Redesigning a minibinder for an ArsR-family regulator, change by change

The surface at stake here is mostly helical and chemically mixed. On the target, oily side chains such as M25, L31, V94, M95 and L101 sit among charged ones: E28 and E32 are acidic, while K83, R90 and K97 are basic. A binder has to cover the grease and answer the charges at the same time.

The target is a transcriptional regulator of the ArsR family from Sutterellaceae, possibly one domain of it. Everything below, structures and binding outcomes alike, was computed by a prediction model; nothing was measured in a lab.

Target sequence: MAQFPEIYTEQAKIFKAIGHPARLMMVEALLEGPKTVSELTAIVQLEMPTVSRHLNCLKEAQVVKSEKKGNSIIYSVELTCLKNFLHCSRSVVVMKKSKTLL

The binder is an 81-residue minibinder that meets this surface with its helices 2 and 3. Helix 2 lays V26, L29 and I33 near the target's V94, and pairs E27 with R90 and E37 with K97 in salt bridges, contacts between opposite charges. Helix 3 brings M43 to M25 and Q45, I50 to A29, E32 and I43, D47 to R90, and K57 to E32.

Starting binder sequence: SKEEVRRLLRRLIEIAKREGNMYYLVEFLAGYIMLEEGQSYKMIRNDLKIQASILRKSGIKASPEMERVFEELIELLRRLA

Predicted starting complex, target first:
Amino acid sequence: MAQFPEIYTEQAKIFKAIGHPARLMMVEALLEGPKTVSELTAIVQLEMPTVSRHLNCLKEAQVVKSEKKGNSIIYSVELTCLKNFLHCSRSVVVMKKSKTLL
Amino acid sequence: SKEEVRRLLRRLIEIAKREGNMYYLVEFLAGYIMLEEGQSYKMIRNDLKIQASILRKSGIKASPEMERVFEELIELLRRLA
Repeated sequence: MAQFPEIYTEQAKIFKAIGHPARLMMVEALLEGPKTVSELTAIVQLEMPTVSRHLNCLKEAQVVKSEKKGNSIIYSVELTCLKNFLHCSRSVVVMKKSKTLL
Repeated sequence: SKEEVRRLLRRLIEIAKREGNMYYLVEFLAGYIMLEEGQSYKMIRNDLKIQASILRKSGIKASPEMERVFEELIELLRRLA
């Protein structure tokens, strides 16, 4: 059985957590600013239980964090360096697709 | 109408190209792709607003001309949603 170095195994968990369309949208929304589950539900247009499960996935990978503020729970991005990677990968997809549309 | 949205997005793409603003160019192209793929106006508006806010907070400024046309597009998408 081949085992990878632990640091790569732990890094891969971060990428697996963001490797879902809904979770990518949530991370991008949270990079704009902190938000409640209700606000994220409106943005991604999914049901609240589904959004909560995705947020838990992101939180377990330490991509996002939550904080209680009064009676609300506020999510924010913990791994802010993702902004550059998401822009880069987004640019690759957009430029490729634009060649077939324009 | 969808054609009005397309026209404003094409105009924004042209402005971004002329001004050499590759950051905003990517975001306007993304909006155009979403429109042509049949995404809802609400989804397109949300994406454009979120991405523009991220760029502005990163110090990437839109020109006055770009801002004027962008706000026109955002308001149109709000009405159509």

Each mutant below is compared with the current lead, the best design so far.

The first mutant carries L29->M + E36->W + S53->A. In silico, its affinity declines relative to the current lead, which stays as it was. On helix 2, M29 still touches V94 but trades S98 for L102, and W36 keeps E36's contact with L101. On helix 3, A53 still touches E32 but loses the serine's hydrogen bond to it. K57's salt bridge with E32 goes too, so weaker polar contact with E32 may be part of the cost.

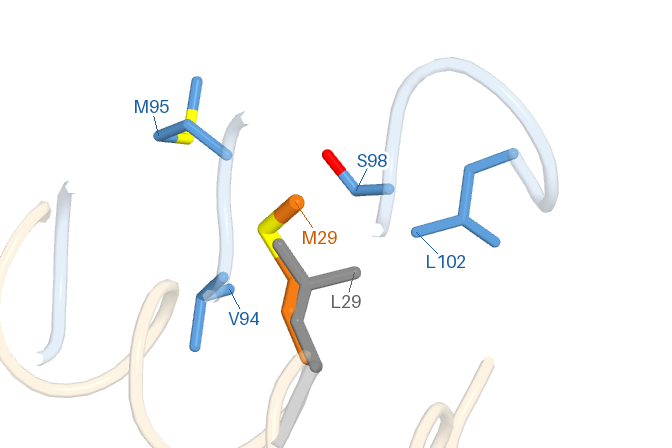
Close-up of L29->M, old side chain gray and new one orange, with the target's V94, M95, S98 and L102 in blue. Only one of the repeated predictions is pictured each time, with dashes for its possible hydrogen bonds; a bond that most other predictions lack is treated as absent in the text.

Next comes E36->M + D47->E + S53->P. The sequence is predicted to bind the target much more loosely, and the lead is unchanged. In the lead, E36 touches L101, D47 pairs with R90 and S53 hydrogen-bonds to E32. The model finds no dependable placement for the mutant, so there are no new contacts to compare. Proline tends to disrupt a helix, and S53 lies in one, which makes S53->P a plausible suspect, though not a proven one.

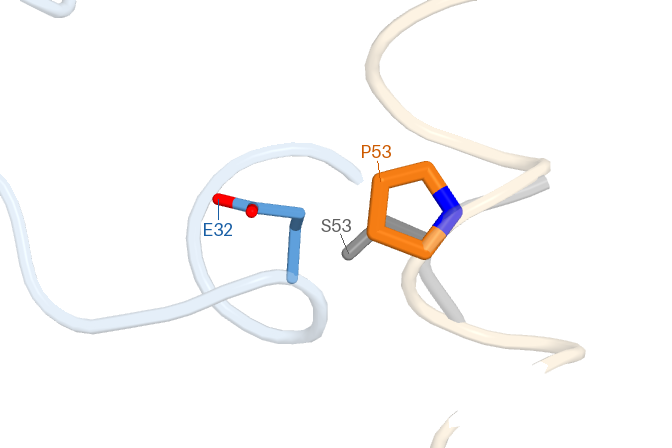
Close-up of S53->P beside the target's E32.

With V26->D + E27->H + K42->Y + S58->Y in place, predicted binding is about the same as for the current lead, so the lead is kept. D26 swaps V26's contact with V94 for a hydrogen bond to S91. H27 gives up the salt bridge with R90 but still hydrogen-bonds to it. Y42 gains contact with Q45 and a hydrogen bond to the backbone of A42, while Y58 rests against K83 without S58's hydrogen bond. K57 loses its salt bridge with E32. Gains and losses may simply cancel.

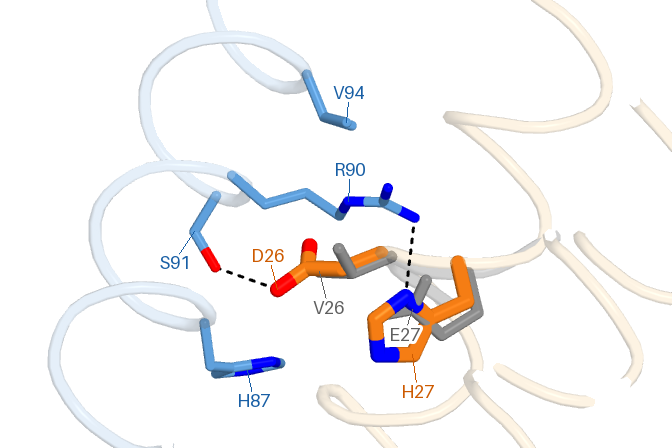
Close-up of V26->D and E27->H near the target's H87, R90, S91 and V94.

In silico, the M43->L + N46->Q variant's affinity declines relative to the current lead, which carries on unaltered. M43 had reached both M25 and Q45; L43 only grazes M25. Q46 does better than N46 locally, settling against I43 and hydrogen-bonding to its backbone. Elsewhere, S53 and K57 lose their polar links to E32. The local gain apparently doesn't make up for these losses.

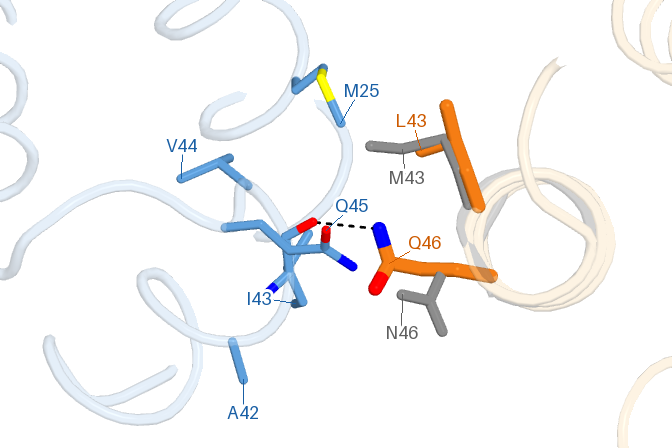
Close-up of M43->L and N46->Q near the target's M25, A42, I43, V44 and Q45.

The sequence containing Q51->H + I54->M is predicted to bind the target more tightly, and both changes pass into the new lead. H51 keeps what Q51 had, a hydrogen bond to E28 and contact with R90. M54 stays against L31 and E32 but leaves K83. E27 no longer rests against R90, though their salt bridge remains. On paper the contacts have shrunk a little, so they don't explain the gain.

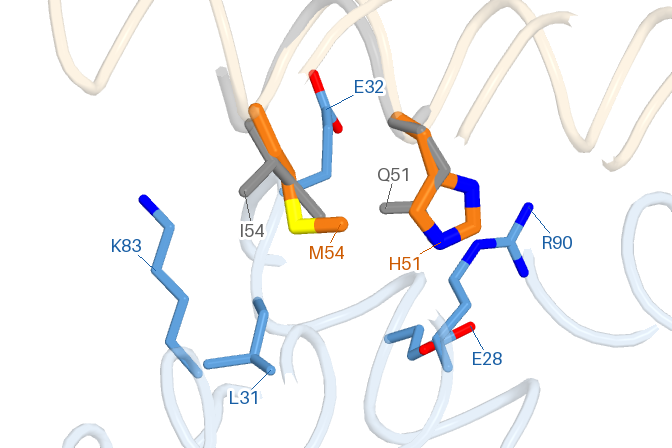
Close-up of I54->M and Q51->H near the target's E28, L31, E32, K83 and R90.

The next mutant combines V26->I + G31->A + K42->Q + S58->D. With these in place, predicted binding is stronger than for the current lead, and all four are carried forward. I26 keeps V26's contacts with S91 and V94 and adds M95. Q42 now rests on Q45, which K42 only brushed. D58 replaces S58's hydrogen bond to K83 with a salt bridge. Residue 31 touches nothing on the target before or after. Extra oily contact and a new charge pair are a reasonable explanation, but the four changes can't be separated.

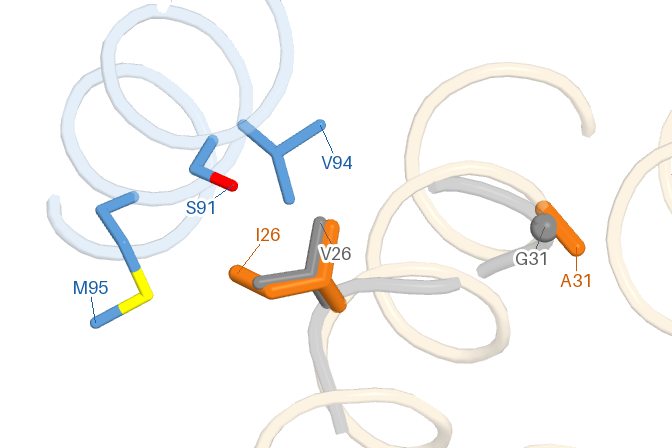
Close-up of V26->I and G31->A near the target's S91, V94 and M95.

Now consider Y23->E + E27->K + I50->Q + D58->A. In silico, this variant's affinity falls far below that of the current lead, which remains in place. The model can't settle on a pose, so only the old contacts are known: Y23 on H87, E27 paired with R90, I50 against A29, E32 and I43, and D58 paired with K83. K27 would put a positive charge where R90 had a negative partner, and A58 can't pair with K83, so lost charge matching is a likely contributor.

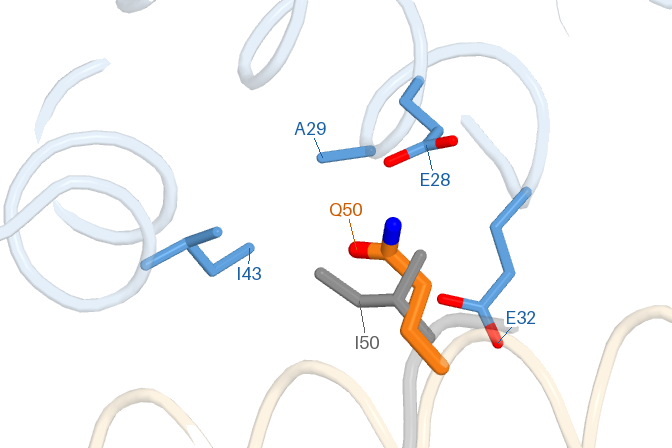
Close-up of I50->Q near the target's E28, A29, E32 and I43.

The sequence containing M43->H + N46->L + M54->V + K57->S is predicted to bind the target far more loosely; the lead holds. H43 hydrogen-bonds to Q45 but loses M25. L46 drops N46's hydrogen bonds to the backbone of A42 and I43 and touches nothing steadily. V54 keeps L31 and E32 and gains K83. S57, uncharged, loses the salt bridge with E32. The loss of polar links on helix 3 probably matters here.

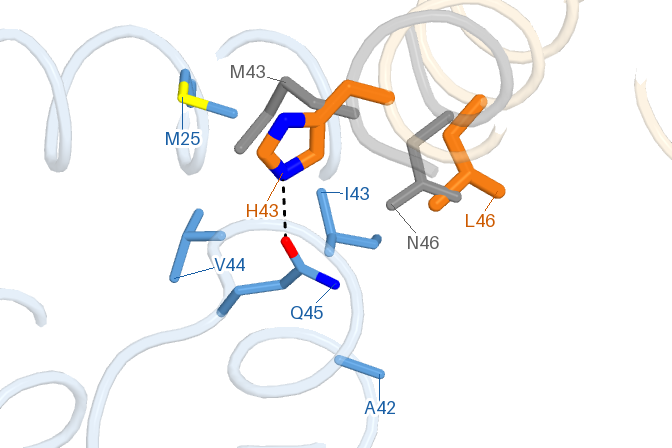
Close-up of M43->H and N46->L near the target's M25, A42, I43, V44 and Q45.

With I26->P + Y32->R + I50->Y + K57->R in place, predicted binding is far weaker than for the current lead, and none of the four is kept. Until now I26 has covered S91, V94 and M95, Y32 has touched L102, I50 has sat on A29, E32 and I43, and K57 has paired with E32. The mutant's placement is too uncertain to read. R57 keeps the positive charge, so P26, a likely helix disruptor, looks more suspect.

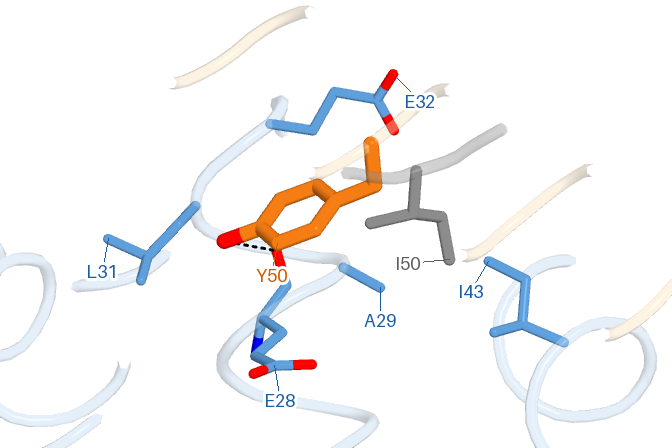
Close-up of I50->Y near the target's E28, A29, L31, E32 and I43.

Another mutant carries Y23->K + Y24->F + R45->M. In silico, its affinity improves over the current lead, and all three changes are adopted. Y23 had rested on H87, and K23 has no steady partner. Residues 24 and 45 make no steady target contact in either version. Nothing in the interface accounts for the gain; effects within the binder itself are possible but can't be seen from these contacts.

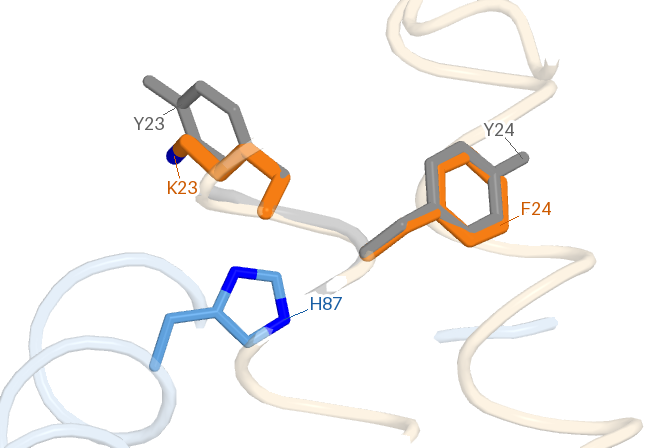
Close-up of Y23->K and Y24->F near the target's H87.

Next is I26->A + Q42->S + M43->H + D47->V. The sequence is predicted to bind the target far more loosely, so the lead doesn't move. A26 only grazes V94 and M95, where I26 had covered both along with S91. S42 hydrogen-bonds to Q45. H43 keeps Q45 but loses M25, and V47 merely brushes R90 in place of D47's salt bridge. Lost oily coverage and a lost charge pair together would fit the drop.

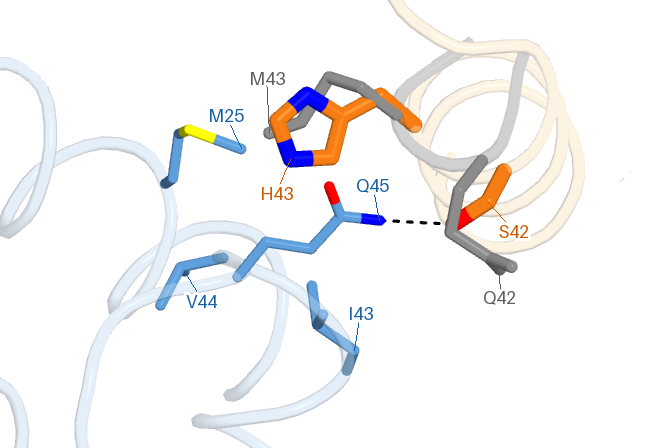
Close-up of M43->H and Q42->S near the target's M25, I43, V44 and Q45.

With E27->Y + L29->T + S53->T + M54->F in place, predicted binding is far weaker than for the current lead, which survives intact. Y27 touches H87 and R90 and hydrogen-bonds to H87, but has no charge to offer R90. T29 keeps V94 and loses S98. T53 preserves S53's contacts with E32. F54 keeps L31 but exchanges E32 for K83. The missing negative charge at 27 is one plausible cost among several.

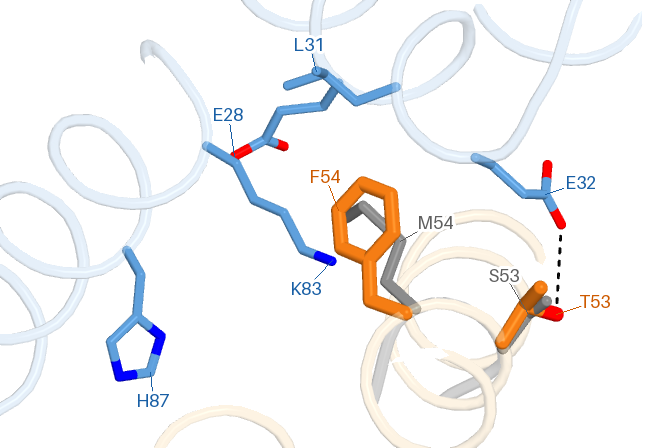
Close-up of M54->F and S53->T near the target's E28, L31, E32, K83 and H87.

The mutant with I26->L + Y32->I + H51->Q + M54->Y follows. In silico, its affinity drops far below the current lead's, and the lead stands. L26 and Q51 reproduce the contacts of I26 and H51. I32 only brushes L101, whereas Y32 rested on L102. Y54 touches K83 but leaves L31 and E32. The weaker contacts at 32 and 54 are the clearest visible losses.

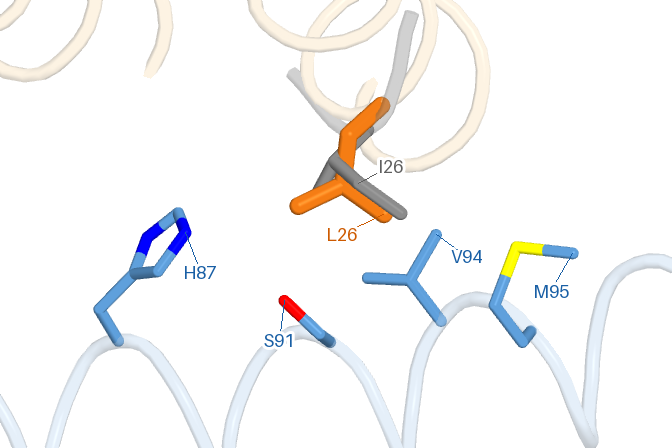
Close-up of I26->L near the target's H87, S91, V94 and M95.

The sequence containing I26->L + E27->D + H51->F is predicted to bind the target far more loosely, leaving the lead as it is. L26 holds S91 and V94 but this time misses M95. D27 carries the same charge as E27 on a shorter side chain, and makes no steady contact with R90. F51 still touches E28 and R90 but can't hydrogen-bond to E28 through its side chain. Lost polar contact is a fair inference.

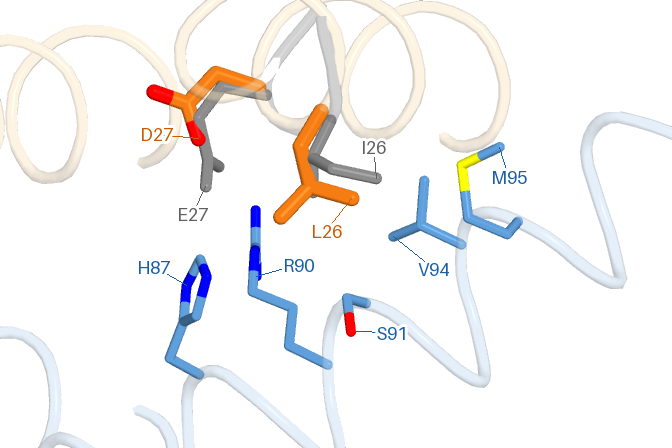
Close-up of I26->L and E27->D near the target's H87, R90, S91, V94 and M95.

With E27->A + D47->Y in place, predicted binding is weaker than for the current lead, and neither change is retained. Both residues had formed salt bridges with R90. A27 makes no steady contact, and Y47 only skims E28 and R90. Removing both negative partners probably leaves R90's charge poorly answered.

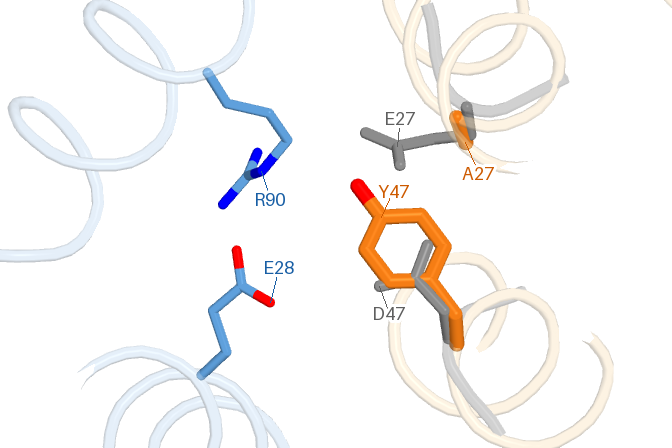
Close-up of D47->Y and E27->A near the target's E28 and R90.

Then comes I26->Y + A30->E + Q42->E + I50->V. In silico, the variant's affinity is far below that of the current lead, which goes forward unchanged. The lead has I26 on S91, V94 and M95, A30 just brushing R90 and V94, Q42 on Q45, and I50 on A29 and E32. No trustworthy pose emerges for the mutant. Tyrosine is much bulkier than isoleucine, so crowding at 26 is possible, but the four changes can't be told apart.

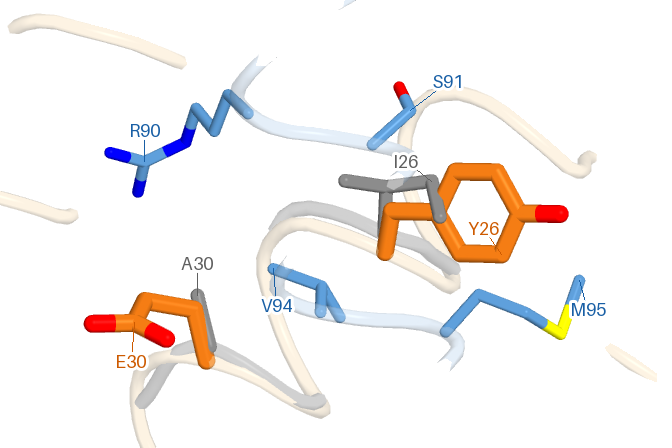
Close-up of I26->Y and A30->E near the target's R90, S91, V94 and M95.

The mutant M43->Y + I50->L + S53->A is next. The sequence is predicted to bind the target far more loosely, and the lead keeps its place. Y43 touches M25, V44 and Q45 and hydrogen-bonds to the backbone of V44. L50 adds E28 to A29 and E32. A53 loses S53's hydrogen bond to E32, and M54 slips off L31. Those losses look small beside the size of the drop, so the contacts explain it only in part.

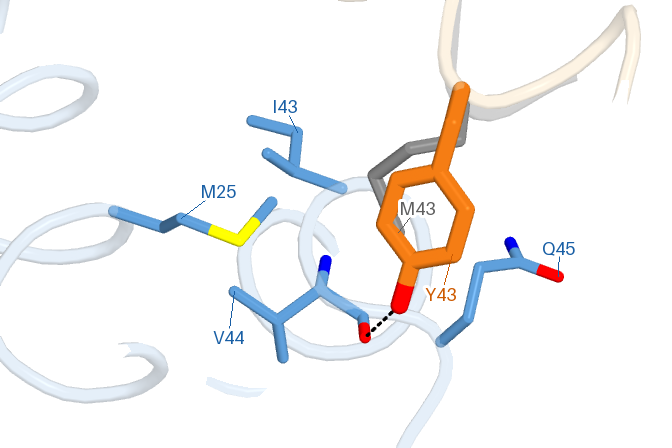
Close-up of M43->Y near the target's M25, I43, V44 and Q45.

That leaves the mutant that brought in Y23->K + Y24->F + R45->M as the overall best. It also carries V26->I, G31->A, K42->Q, Q51->H, I54->M and S58->D, and is predicted to bind far more strongly than the starting design.

Final binder sequence: SKEEVRRLLRRLIEIAKREGNMKFLIEFLAAYIMLEEGQSYQMIMNDLKIHASMLRKDGIKASPEMERVFEELIELLRRLA

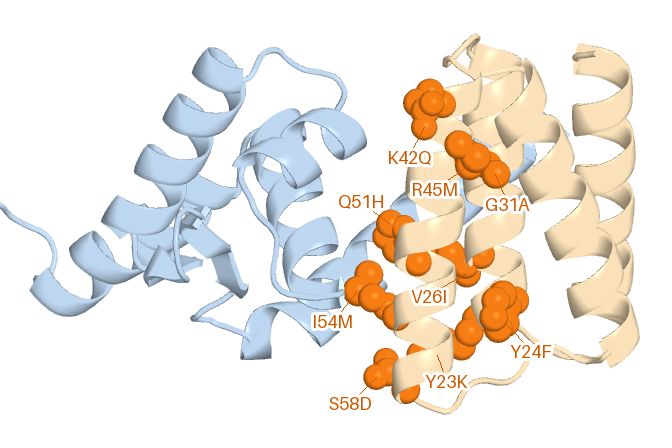
The whole final complex, target pale blue and binder pale orange, with the side chains that differ from the start as orange spheres.

What does this target want from a binder? Every mutant combined changes, so these lessons are leanings, not proofs. Along V94, the predictions favor oily side chains on helix 2: isoleucine at 26, leucine at 29 and isoleucine at 33, with Y32 reaching L102. At 26, alanine, leucine, tyrosine and proline all appeared in mutants that lost ground, while aspartate came through level in one mixture.

Around the charges, the predictions favor opposites: E27 and D47 facing R90, E37 facing K97, D58 facing K83, and K57 facing E32. The pairs aren't all strictly essential, since the mutant with H27 held level while D47 stayed in place. Charge alone may not be enough either, as D27 lost its contact with R90.

On helix 3, the predictions favor methionine at 43 and 54, isoleucine at 50, and small, polar S53 beside E32. Histidine at 51 keeps a hydrogen bond to E28, and N46 holds the backbone of A42 and I43. Replacements at 43, 46, 50 and 53 never appeared in an improved mutant, even when some contacts survived or grew. The things to avoid are proline within these helices, loss of the acidic partners around R90, and the assumption that more contacts must mean stronger predicted binding.